A helical minibinder against a Flavobacterium DUF2059 protein

Our starting design is a 78-residue minibinder made of two helices, and its target is a DUF2059 domain-containing protein from Flavobacterium. Every structure and every effect on binding here is a computer prediction, not a measurement.

Target sequence: MKKKLLIMSMLFGVFSFSNAQSIGDLTKSANSTASKAASAATNSFDVAGIANQVMGLLSPKLKLSESQKPLVNSLVNELLNKKKNILPTAVSDKAGYASKMTAIRDLFPAKMKKIIKPEQYTALLGLLPKSASSPSVLTKMLY

Starting design: DLQRIIAQFAQLQAYLNAQFQAALEDFEEDGDGGEDDEAELSLLLIDYFLAISSLFSEFIRLLRAYERRERRRRRRHQ

Co-folded model of the target and the binder:
């Protein structure tokens, strides 16, 4: 409910600059709105919810043992928090964002390899999304 | 020319808000209240806010380009 009220407030009050008197006023207002929207995107990133979805995929697909589950969960949360921290730059520094997300995409299988057995790792490679448009839950963490 | 830029931007913002509102309504009708609903709402919100941020960033780019053209016109007359 609070999220809906916040969204409606954004839609309701965002476009008041149509009465702006100068290009400088328009630019200042647009820059403030762009920054606020980037922050709102970051604050909307649900690390816990996405982590639960990722573990719901990986645990049965990889047949994770009870000792492996907390280690994988810790890694998943670590990478989701890294993504959350870089998310504000997704618009303002597209190249930097893309580079940092590529690092996360490389780090995930590398760190998983240290936690899981070779046959589980082979299964993991088959689950990895190949693009940002992949319908996989792993896309939420890796793109 | 400036009013045209503003009008085009206003149309794009209205279109984006309408698409988002429709997506949010569809999400609420289809939601089963499970854990997946929170994560899917998160993505919907992120997509919207990043689109809004991108739209306003593009508007700033257009305004700066307009200012450069106006400065060139003034220099040619002097």
């Amino acid at each position: 409910m609070k999220k809906k009220l916040l969204i409606m407030s954004m839609l309701f009050g965002v476009f008041s600059f149509s009465n702006a008197q100068s290009i400088g006023d328009l630019t200042k207002s647009a820059n403030s709105t762009a920054s606020k929207a980037a922050s709102a995107a970051t604050n909307s990133f649900d690390v816990a919810g996405i982590a639960n979805q990722v573990m719901g995929l990986l645990s049965p697909k990889l047949k994770l043992s009870e000792s492996q589950k907390p280690l994988v969960n810790s890694l998943v949360n670590e990478l989701l928090n890294k993504k959350k921290n870089i998310l504000p730059t997704a618009v303002s520094d597209k190249a930097g964002y893309a580079s940092k997300m590529t690092a996360i995409r490389d780090l995930f299988p590398a760190k998983m390899k240290k936690i899981i057995k070779p046959e589980q790792y082979t299964a993991l490679l088959g689950l990895l999304p190949k693009s940002a448009s992949s319908p996989s839950v792993l896309t939420k963490m890796l793109y | 020319d400036l009013q045209r830029i503003i009008a085009q931007f206003a149309q794009l913002q209205a279109y984006l808000n309408a698409q988002f509102q429709a997506a949010l309504e569809d999400f609420e009708e289809d939601g089963d209240g499970g854990e997946d609903d929170e994560a899917e709402l998160s993505l919907l919100l992120i997509d919207y806010f990043l689109a809004i941020s991108s739209l306003f960033s593009e508007f700033i780019r257009l305004l700066r380009a307009y200012e450069r053209r106006e400065r060139r016109r003034r220099r040619r007359h002097q």

The binder's first helix runs along the target's hydrophobic N-terminal stretch, between Ile7 and Leu26. The second makes most of the contacts. Its Ile46, Phe49, Leu50, Ser53 and Phe56 cover an alanine-rich face extending from the target's Ala30 to Ala41, while its Glu38 and Glu40 form salt bridges with the target's Lys3 and Lys140. Each round makes two substitutions in the best design so far and is judged against that design.

Round 1. I6E/Y66H is predicted to destabilize the complex greatly. The binder's Ile6 rests on the target's Leu26, whereas Glu6 lies against the target's Phe17. His66 keeps the tyrosine's contact with the target's Ile23. A carboxylate among hydrophobic groups is a plausible cost, though the smaller, more polar ring at 66 may contribute.

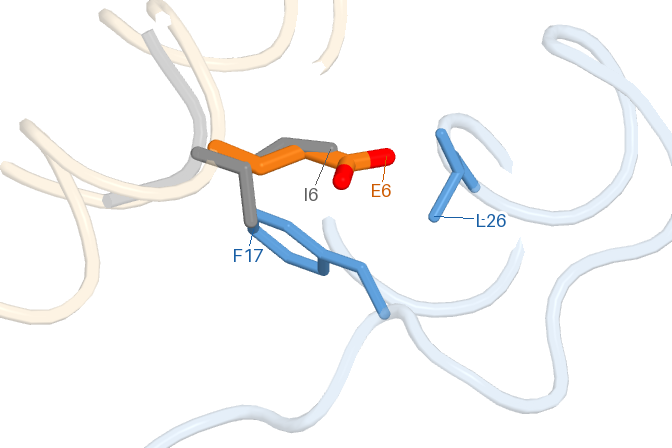
I6E beside the target's Phe17 and Leu26, with the old side chain gray, the new one orange and target residues blue. In every panel, a dashed line is a polar contact in that particular model; only those that persist from model to model count as bonds in the text.

Round 2. A39L/Y66R is far inferior by the score. Originally the binder's Ala39 touches the target's Gln53, and its Tyr66 touches Ile23. The variant has no reliable pose, so we can only speculate that leucine crowds its site or that arginine suits a hydrophobic partner poorly.

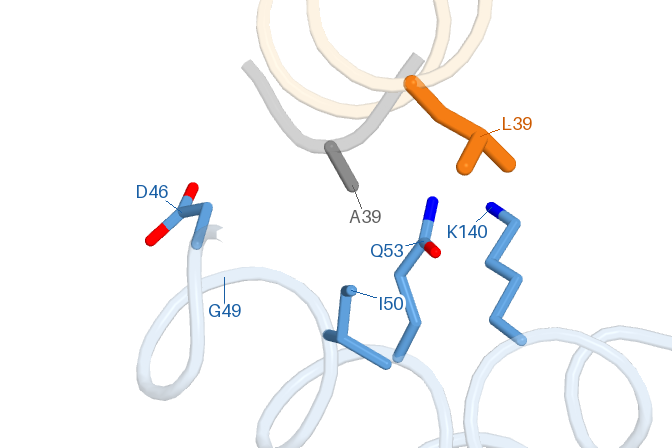
A39L, laid onto the earlier design's pose, with the target's Asp46, Gly49, Ile50, Gln53 and Lys140.

Round 3. A39S/S53M leaves the score about where it was. The binder's Ser39 adds hydrogen bonds to the target's Gln53 and Lys140. Met53 gives up the serine's hydrogen bond to the backbone of the target's Ala34 but reaches Ala38 and Val91. Gains and losses may cancel, and we stay with the starting design.

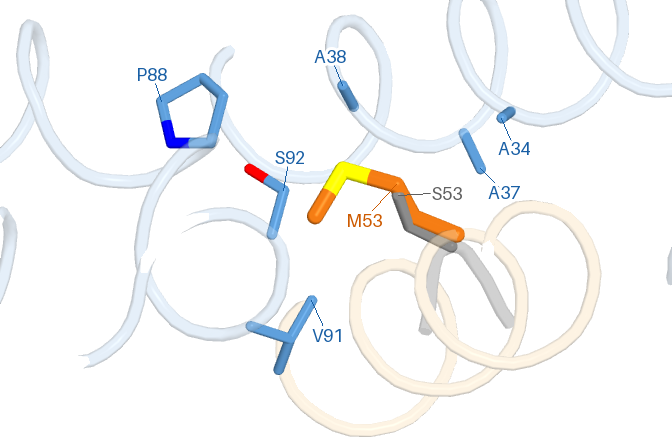
S53M among the target's Ala34, Ala37, Ala38, Pro88, Val91 and Ser92.

Round 4. I46V/F49Y is predicted to stabilize the complex, and it becomes the best design so far. The binder's Val46, one carbon smaller than isoleucine, still meets the target's Ala41, Ser44 and Phe45. Tyr49 stays on the target's Ala40 and Ala41 and trades packing against Met10 for Phe12. It can also hydrogen-bond to the Met10 backbone, which phenylalanine's side chain cannot. Elsewhere, the binder's Gln13 and Tyr48 gain hydrogen bonds to the backbone of the target's Gly13 and Phe12. Better anchoring of that loop may explain the gain, but neither substitution is tested alone.

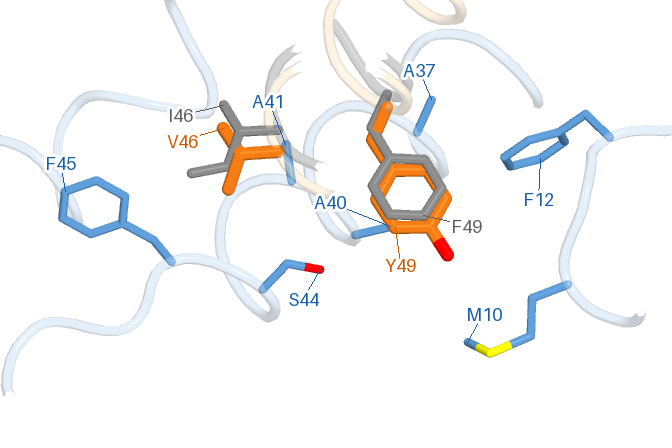
F49Y and I46V with the target's Met10, Phe12, Ala37, Ala40, Ala41, Ser44 and Phe45.

Round 5. With A10F/F20I, the prediction is a much less stable complex. The binder's Phe20 covers the target's Ile7 and Leu11, but Ile20 only grazes Leu11. At position 10, a faint contact with the target's Val14 becomes an equally faint one with Phe17. The binder's Asn17 also loses its hydrogen bond to the target's Phe12 backbone. The first helix seems to loosen, having lost a useful ring and gained one with little to do.

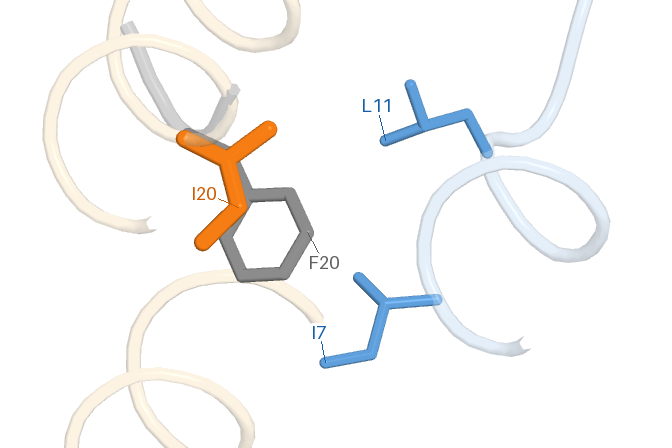
F20I next to the target's Ile7 and Leu11.

Round 6. A14V/Q21I makes no real difference to the score. The binder's Val14 sits more firmly on the target's Val14 than alanine does, and position 21 shifts from the target's Met8 to Ile7 and Leu11. However, the binder's Phe20 and Leu41 both lose Ile7, so hydrophobic contact may simply be redistributed.

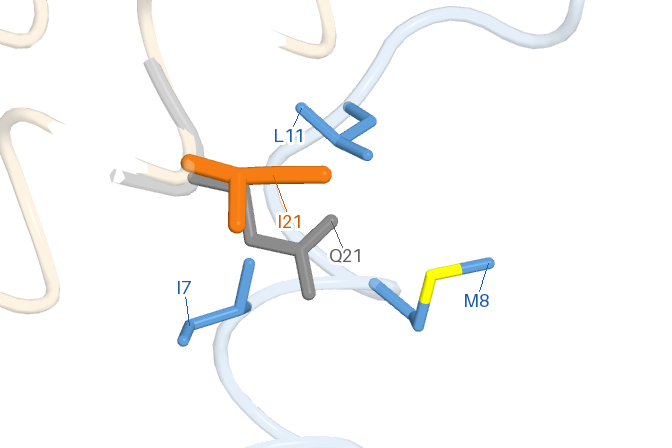
Q21I with the target's Ile7, Met8 and Leu11.

Round 7. A39V/L45K is superior by the score, and we carry it forward. The binder's Val39 offers more nonpolar surface to the same target residues, Gly49 and Gln53. Leu45 only brushes the target's Ile7 and Ser44, while Lys45 lies against Met10 and Ser44, presumably using its long hydrocarbon stem. A snugger fit at either position could outweigh the lost salt bridge between the binder's Glu25 and the target's Lys4.

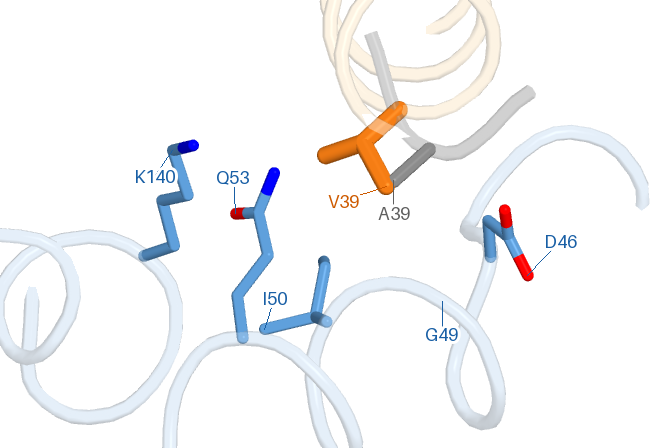
A39V with the target's Asp46, Gly49, Ile50, Gln53 and Lys140.

Round 8. L2W/L50S is predicted to destabilize the complex severely. The binder's Leu2 normally lies on the target's Ile23 and Leu26, and its Leu50 bridges Ala41, Leu87 and Val91. No trustworthy pose emerges for the variant. Serine would probably leave that hydrophobic pocket underfilled, and tryptophan may be too bulky at 2.

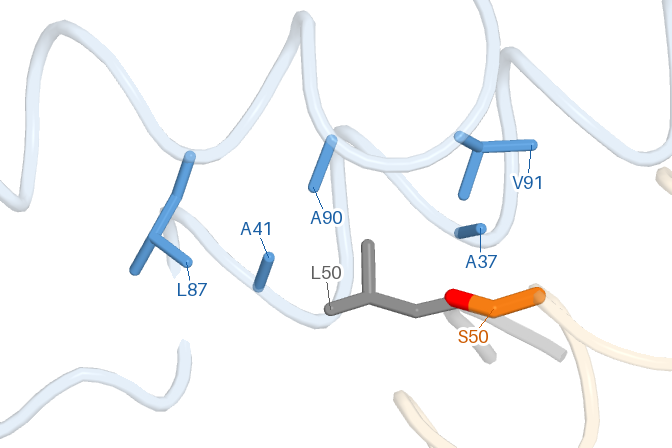
L50S with the target's Ala37, Ala41, Leu87, Ala90 and Val91.

Round 9. E38S/I60V scores about level with the best design so far. By now the binder's position 38 hardly reaches the target, skimming Asp46 as either glutamate or serine. Val60 keeps isoleucine's contacts with the target's Ala30 and Asn31, so the extra carbon appears dispensable.

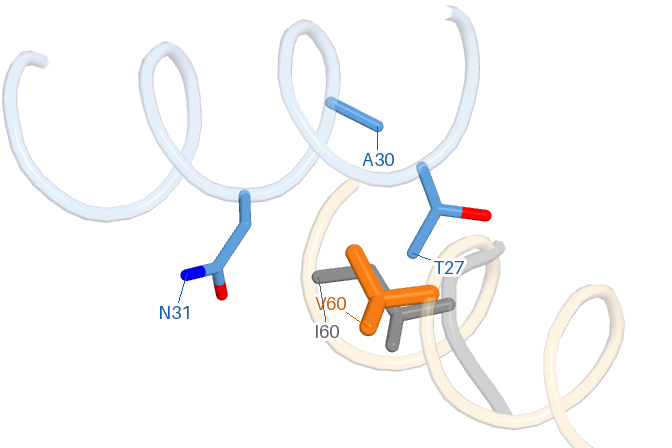
I60V beside the target's Thr27, Ala30 and Asn31.

Round 10. Predicted stability is essentially unchanged by Q3K/E67M. The binder's position 3 has no lasting target contact before or after. Met67 meets the target's Ile23 just as glutamate does, and its greater hydrophobicity brings no evident benefit at this end of the interface.

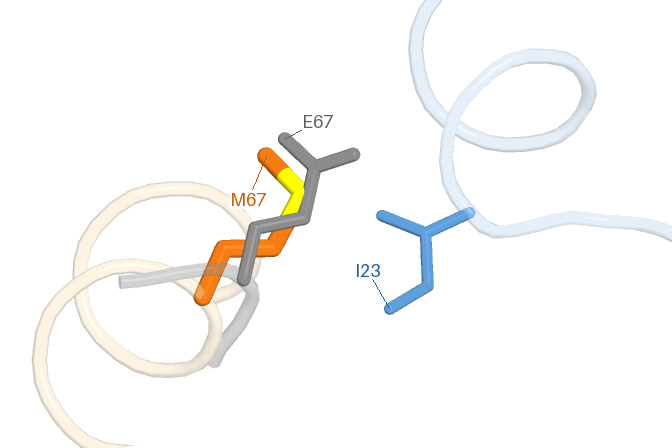
E67M beside the target's Ile23.

Round 11. L50I/S53A is neither superior nor inferior by the score. The binder's Ile50 keeps the target's Ala41 and exchanges Leu87 and Val91 for Ala90. Ala53 loses the hydrogen bond to the target's Ala34 backbone but retains the serine's packing partners. A similarly sized hydrophobic residue thus seems acceptable at 50, and the hydroxyl at 53 looks optional.

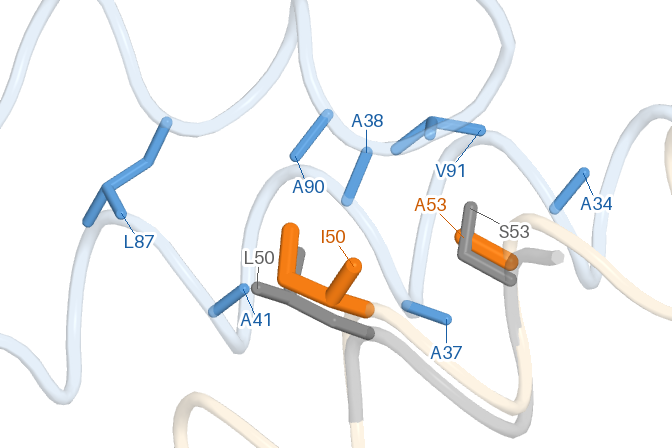
S53A and L50I with the target's Ala34, Ala37, Ala38, Ala41, Leu87, Ala90 and Val91.

Round 12. For E38M/R64K, the score hardly moves. The binder's position 38 remains at the fringe of the target's Asp46, and position 64 at the fringe of Thr27. Removing one charge and conserving another probably matters little where contact is so light.

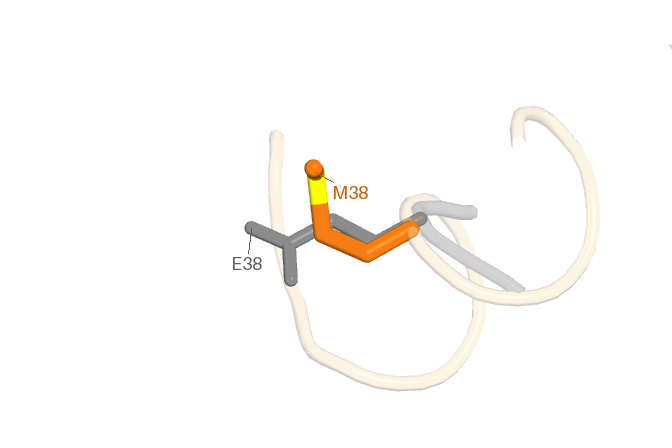
E38M, with no target residue near enough to be drawn.

Round 13. F56Y/I60R is predicted to leave the complex about as stable as before. The binder's Tyr56 keeps the ring on the target's Ala30, Thr33 and Ala34 but loses Phe15. Arg60 stays with the target's Asn31 and moves from Ala30 to Thr27, polar neighbors that may help accommodate its charge.

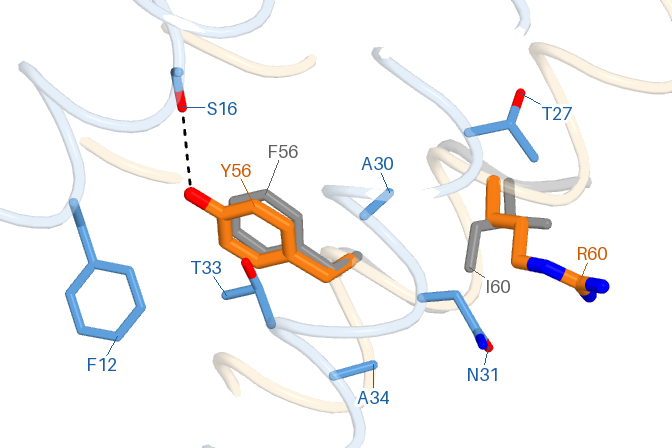
F56Y and I60R with the target's Phe12, Ser16, Thr27, Ala30, Asn31, Thr33 and Ala34.

Round 14. A10Q/S53A comes out roughly even. Where the binder's Ala10 makes only glancing contact, Gln10 rests on the target's Val14 and hydrogen-bonds to the Phe15 backbone. Ala53 again lacks the serine's hydrogen bond, and this time sits only loosely against the target's Ala34, Ala37 and Ala38. One change may offset the other.

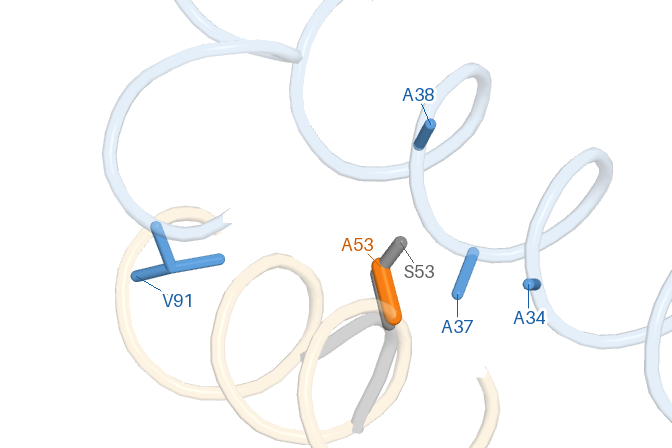
S53A facing the target's Ala34, Ala37, Ala38 and Val91.

Round 15. By the score, Y49R/Y66F is markedly inferior. The binder's Tyr49 links the target's Met10 and Phe12 to Ala40 and Ala41, while its Tyr66 rests on Ile23. The variant cannot be placed with confidence. Putting a charge in that largely nonpolar site at 49 is the likelier cause, since Phe66 lacks only a hydroxyl. Still, all three variants altered at 66 fare badly, so we cannot clear that substitution.

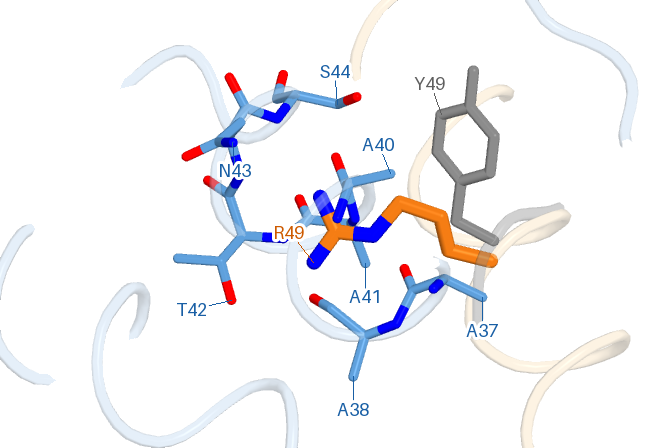
Y49R, laid onto the earlier design's pose, with the target's Ala37, Ala38 and Ala40 through Ser44.

Round 16. E28Q/E38G has no appreciable effect on the score. The binder's Gln28 lies against the target's Lys3 as glutamate does, suggesting that the charge adds little. Even glycine at 38 leaves the marginal contact with the target's Asp46 as it was.

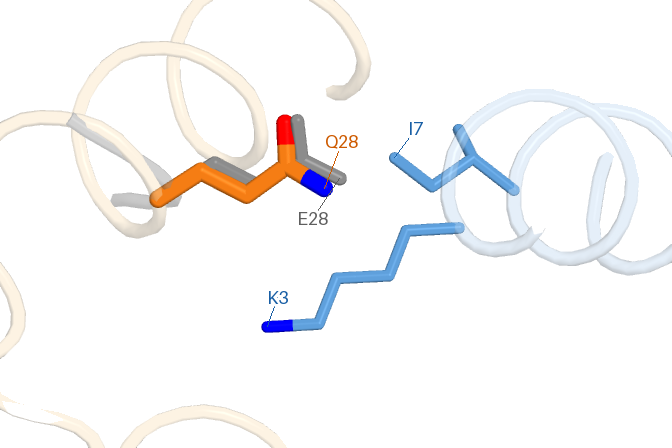
E28Q with the target's Lys3 and Ile7.

The best design overall is the one from round 7, carrying A39V/L45K/I46V/F49Y. It is far superior to the start by the score, and its interface is predicted with confidence.

Final design: DLQRIIAQFAQLQAYLNAQFQAALEDFEEDGDGGEDDEVELSLLKVDYYLAISSLFSEFIRLLRAYERRERRRRRRHQ

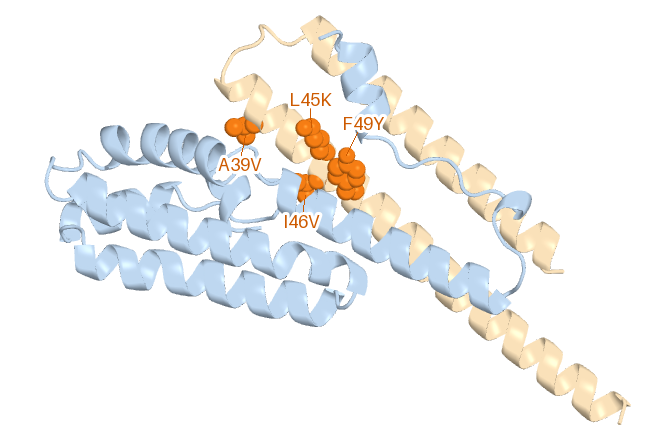
The final complex, with the target pale blue, the binder pale orange and the side chains that differ from the start as orange spheres.

So what does this target want? The predictions favor nonpolar cover for its alanine-rich face: an aromatic ring at the binder's position 49, with tyrosine in the best design, leucine or isoleucine at 50, and phenylalanine or tyrosine at 56. Around this core they favor valine at 46 and 39 and lysine at 45, though each arrives with a partner. The binder's Gln13, Asn17, Tyr48 and Tyr49 hold the target's N-terminal loop through backbone hydrogen bonds, while Leu2, Ile6, Phe20 and Tyr66 cover hydrophobic side chains and are best retained. Positions 3, 28, 38, 53, 60, 64 and 67 appear tolerant of the changes tried. Bearing in mind that every substitution is tested in a pair, the predictions argue against charge at 6 or 49, a small polar residue at 50, loss of the ring at 20, and large side chains such as tryptophan at 2, phenylalanine at 10 or leucine at 39.